Side-chain changes in a minibinder against LptC

The target is LptC from Flammeovirga, a periplasmic component of the machinery that exports lipopolysaccharide.

Target sequence: MKLFVQITIIYFTLNSLFSCAQLDKIQDTEEVYNFDLTSVVDSAVKDLSKRAPSVEKKVFYDGVENTVASSEINWEEELEVFEDADINKPILKNSYEKSTLNKSDGSTLTRFEASGPRELVRWVEVEKNSDGELLKIAFKMLTDNSLYATEKEGQLVFSEGQKLKSYAIQGIQTIVFLGDKHYTVEGNLVY

The starting design is a 64-residue minibinder: MSERQKRKLEEYIKNLPEEELPVEDTVEDLIEEHFEDDPDPVDEDDLESLIEEVYKFYRMLSLN

The site on the target spans strands bearing Tyr61, Tyr148, Lys152 and Leu178, loops bearing Leu147 and Phe177, and the helical residues Glu80 and Asp84. The binder meets it mainly through helix 3. All structures and binding outcomes here come from computation, and none has been measured. Each trial makes one change to the incumbent, the best design so far, and is judged against it.

1. Q: Is L30K a change we would regret ordering?
A: Not really; predicted binding is about the same, and the incumbent stays. Neither leucine nor lysine at this helix 2 position keeps a contact with the target, which probably explains why the added charge matters little.

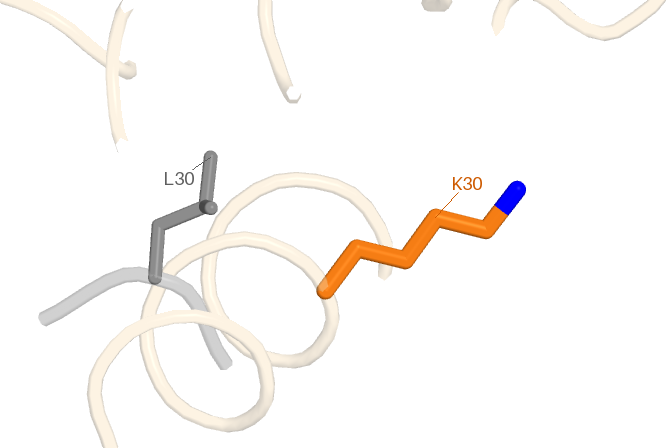
L30K, with the old side chain gray and the new one orange; target residues, blue in close-ups, are too distant to appear here. Throughout, dashed lines are the polar contacts of just the one model drawn; the description keeps to bonds found in a majority of the models.

2. Q: What is the binding consequence of S49Y?
A: Reduced binding is predicted. In helix 3, Ser49 rests against the target's Tyr148 and hydrogen-bonds to it. With tyrosine, the binder cannot be placed reliably, so the idea that a rigid ring crowds this spot remains a guess.

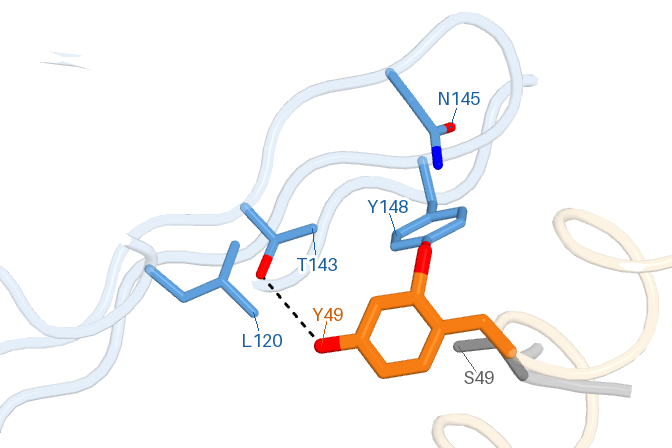
S49Y with target residues Thr143, Asn145 and Tyr148.

3. Q: Our budget covers only changes that improve binding. Does E10A qualify?
A: It qualifies; predicted binding goes up, and this becomes the incumbent. Glu10 in helix 1 only grazes the target's Leu178, whereas alanine settles against it. The binder's Leu9 also gains contact with target Leu147, although its Arg59 loses a salt bridge to target Glu77. A small nonpolar group plausibly suits this greasy patch better than a carboxylate.

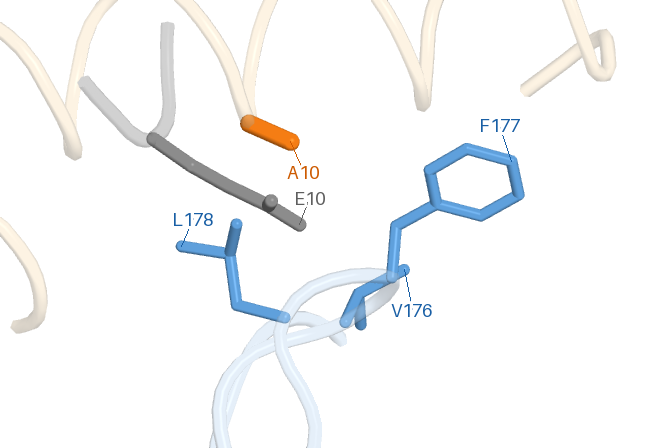
E10A with target residues Val176, Phe177 and Leu178.

4. Q: Is binding enhanced by I13R?
A: No, it is predicted to diminish. Ile13 in helix 1 lies against the target's Leu178, but arginine finds no lasting partner. The binder shifts, and its Ala10 also leaves Leu178, suggesting that a long, charged side chain disturbs this hydrophobic contact.

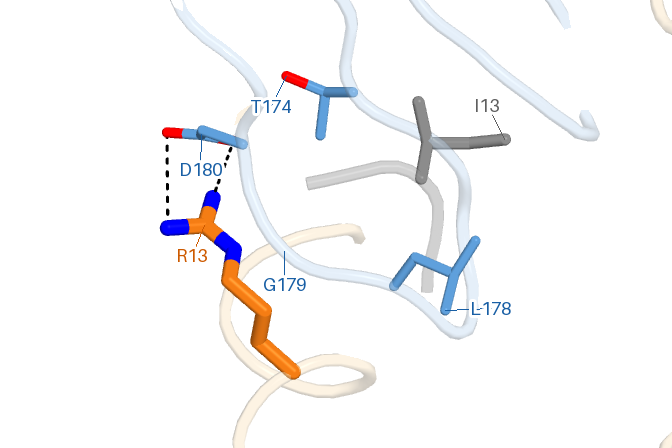
I13R with target residues Thr174, Leu178 and Asp180.

5. Q: Would we regret ordering S49M?
A: Not really; computed binding barely moves, and serine stays. Methionine gives up the hydrogen bond to the target's Tyr148 but still leans on its ring, while binder Asp46 gains a hydrogen bond to target Asn145. Serine's bond thus seems dispensable, and a flexible chain may fit where tyrosine does not.

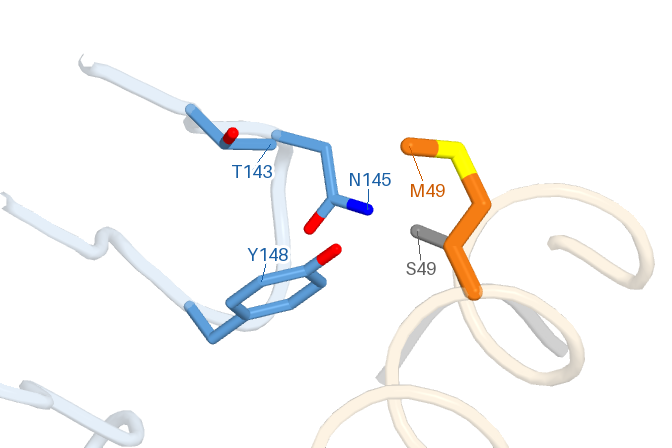
S49M with target residues Thr143, Asn145 and Tyr148.

6. Q: How would we sum up the effect of E53D?
A: Greatly reduced binding is predicted. Glu53 in helix 3 lies across the target's Tyr148 and Thr150 and forms a salt bridge with its Lys152. Aspartate keeps the charge but is one carbon shorter, so lost reach is a likely cause, though there is no dependable model of the complex to confirm it.

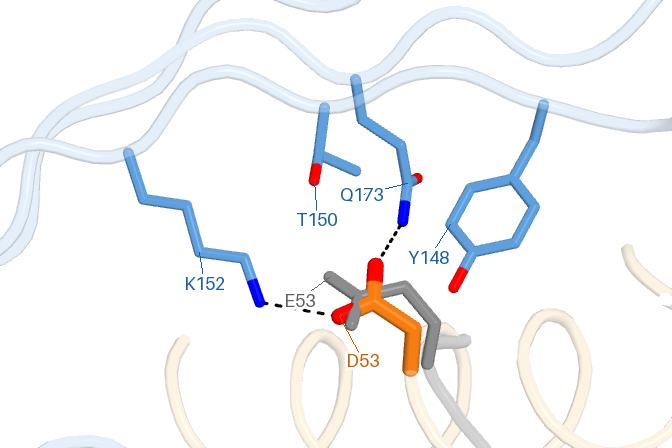
E53D with target residues Tyr148, Thr150 and Lys152.

7. Q: If we pay only for better binding, does A10I make the cut?
A: It doesn't; predicted binding goes down. Isoleucine still touches the target's Leu178, but the binder's Leu9 and Ile13 lose their packing, and its Arg59 loses the salt bridge to target Glu80. The branched side chain may hold its neighbours away from the surface.

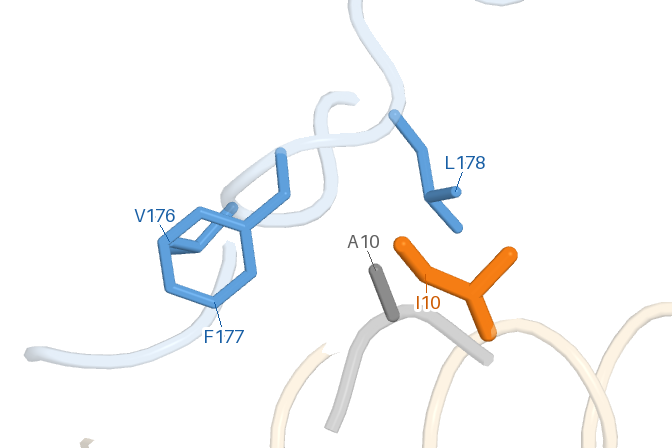
A10I with target residues Val176, Phe177 and Leu178.

8. Q: Does E53K strengthen binding?
A: No, modelled binding weakens. Lysine touches the target's Tyr148 and Thr143, but the salt bridge to its Lys152 disappears, as do the hydrogen bonds from binder Asp46 to target Ser146. Reversing the charge costs less than shortening the chain, which suggests that length matters alongside charge.

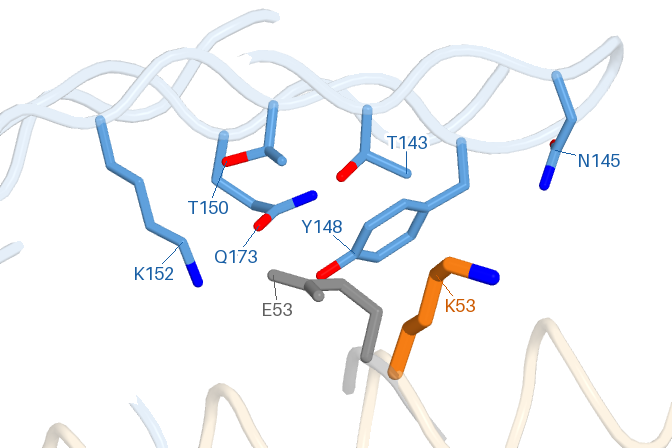
E53K with target residues Thr143, Tyr148 and Lys152.

9. Q: Would E3I be an order to regret?
A: Not really; predicted binding is essentially unchanged, and the incumbent stands. Glu3 in helix 1 brushes the target's Phe177, and isoleucine makes fuller contact with the ring. An added hydrophobic contact need not bring a gain.

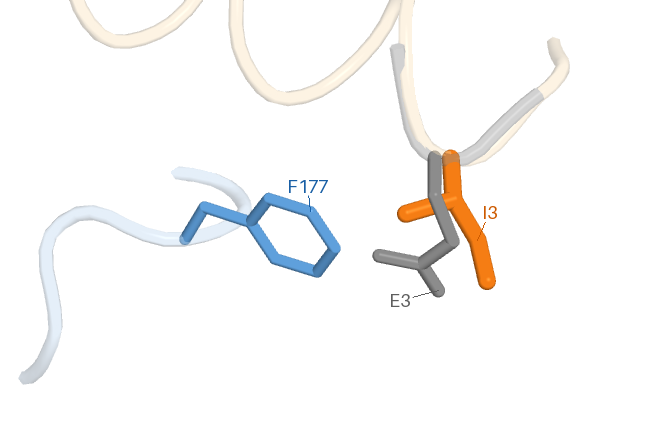
E3I with target residue Phe177.

10. Q: What does L50Y do to binding?
A: It reduces predicted binding. Leu50 in helix 3 nestles among the target's Leu147, Tyr148 and Ile175. Tyrosine reaches the same residues, but the binder moves and its Ile13 parts from target Leu178. The larger ring seems to fit only at a cost elsewhere.

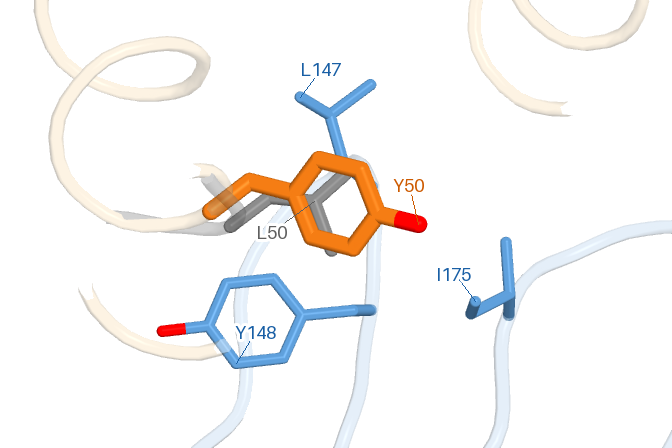
L50Y with target residues Leu147, Tyr148 and Ile175.

11. Q: With funds for improvements alone, does L63R qualify?
A: It doesn't; computed binding is flat. Leu63, in the binder's tail, touches the target's Val59, Asn66 and Val68, and arginine retains only Val68. Binder Glu53 gains a hydrogen bond to target Gln173, which may compensate, or the lost packing may simply contribute little.

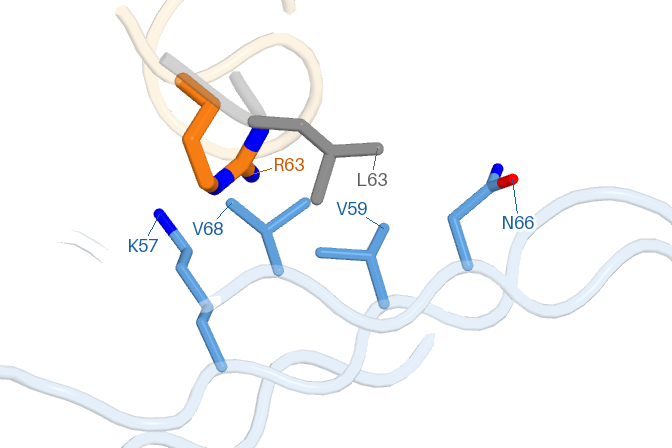
L63R with target residues Val59, Asn66 and Val68.

12. Q: Is binding enhanced by I13V?
A: No, it is predicted to fall sharply. Valine is only one carbon smaller than the isoleucine that meets the target's Leu178, yet no trustworthy bound arrangement emerges. It may fall short of that leucine, but the contacts cannot explain so large a loss.

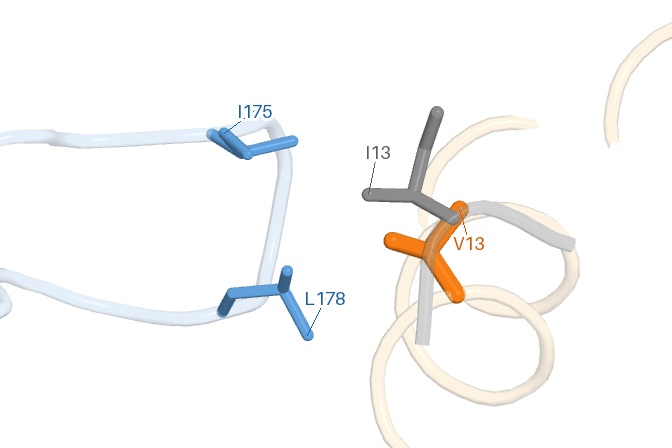
I13V with target residues Ile175 and Leu178.

13. Q: Is L50G something we would regret making?
A: Probably; predicted binding gets worse. Glycine loses leucine's hold on the target's Tyr148 and Ile175 and merely skims its Asn145 and Leu147. Binder Asp46 also loses contacts. New ones form along helix 3, but they apparently cannot replace the missing hydrophobic side chain.

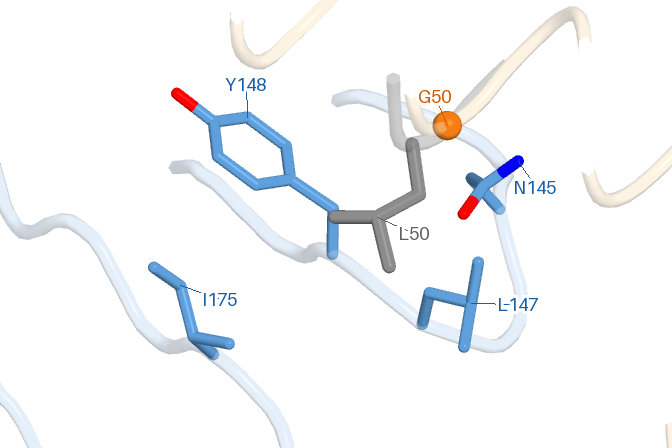
L50G with target residues Asn145, Leu147, Tyr148 and Ile175.

14. Q: What is the binding consequence of N64Y?
A: Essentially unaltered binding is predicted, so asparagine stays. The binder's last residue has no stable partner, and tyrosine only just reaches the target's Ser70 and Ile73. Such a glancing touch probably buries too little surface to matter.

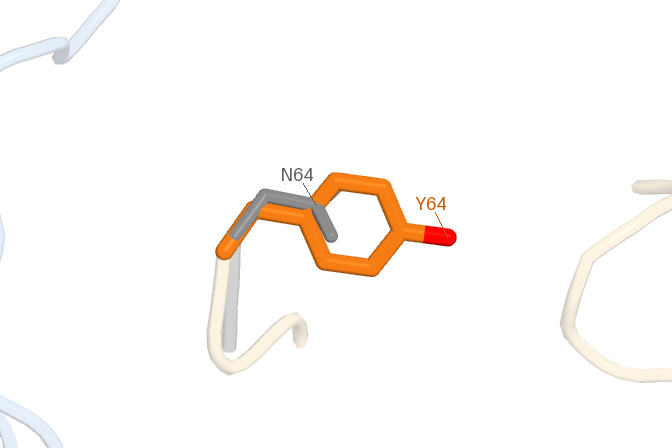
N64Y, with no target residue near enough to be drawn.

15. Q: Does D46L earn a place in a budget reserved for stronger binding?
A: It does; predicted binding rises greatly, and D46L joins E10A in the incumbent. Asp46 in helix 3 touches the target's Asn145 and Leu147 and hydrogen-bonds to its Ser146. Leucine drops those bonds but keeps the packing, while binder Glu3 and Lys6 gain contact with target Phe177 and Leu147, respectively. Shielding a charge from water beside Leu147 may cost more than the hydrogen bonds repay.

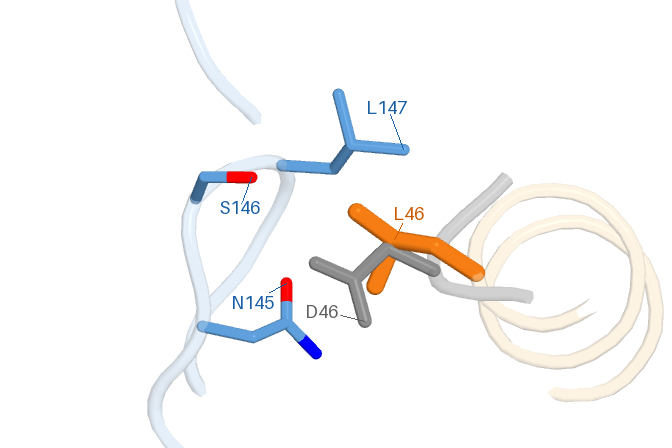
D46L with target residues Asn145, Ser146 and Leu147.

16. Q: Does L50R enhance binding?
A: No, computed binding is greatly diminished. Arginine hydrogen-bonds to the target's Asn145 and still touches its Leu147, but abandons its Tyr148 and Ile175. The binder's Met1, Glu3 and Lys6 lose contacts too. A charge appears poorly suited to this hydrophobic spot, even with a polar partner nearby.

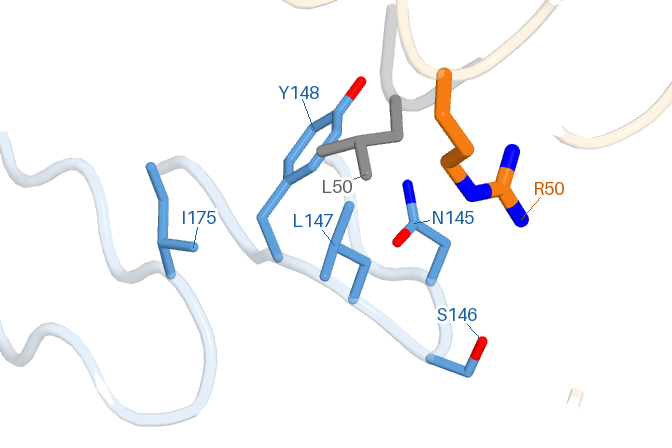
L50R with target residues Asn145, Leu147, Tyr148 and Ile175.

17. Q: Would we regret ordering L21Y?
A: No, it improves predicted binding and is carried forward. Neither leucine nor tyrosine in this binder loop stays in touch with the target. Elsewhere, binder Glu52 no longer sits near the like-charged target Glu80, while binder Lys56 and Met60 lose some packing. The effect may be indirect; the contacts do not settle it.

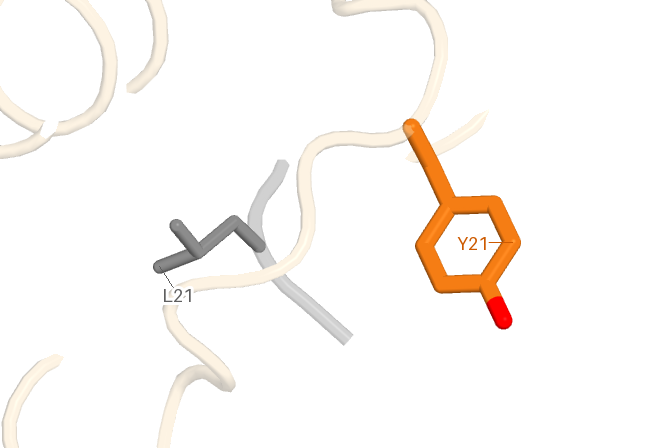
L21Y, with no target residue near enough to be drawn.

The best design overall combines E10A, D46L and L21Y. Its interface is modelled with confidence, and it is predicted to bind far better than the start.

Final sequence: MSERQKRKLAEYIKNLPEEEYPVEDTVEDLIEEHFEDDPDPVDEDLLESLIEEVYKFYRMLSLN

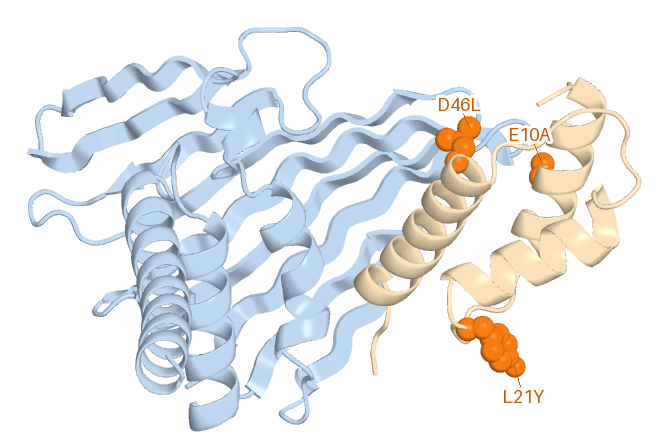
The whole final complex, with the target pale blue, the binder pale orange and the side chains that differ from the start as orange spheres.

What, then, does this target want from a binder? The predictions favor well-fitted nonpolar side chains around the target's Leu147, Tyr148, Ile175 and Leu178. On the binder, that means leucine at 46 and 50, a small alanine at 10 and isoleucine at 13. They also favor glutamate at 53, long enough to reach target Lys152, and tyrosine at 21, for reasons that remain unclear. The binder's Phe57, Met60 and Leu61 cover the target's strands, and its Lys56 and Arg59 pair with target Asp84 and Glu80, though no trial tests them.

Binder positions 3, 30, 63 and 64 tolerate the changes tried, and 49 accepts serine or methionine. The predictions argue against tyrosine at 49 or 50, extra bulk at 10, smaller side chains at 13, 50 or 53, a reversed charge at 53, and charged residues at 10, 13, 46 or 50.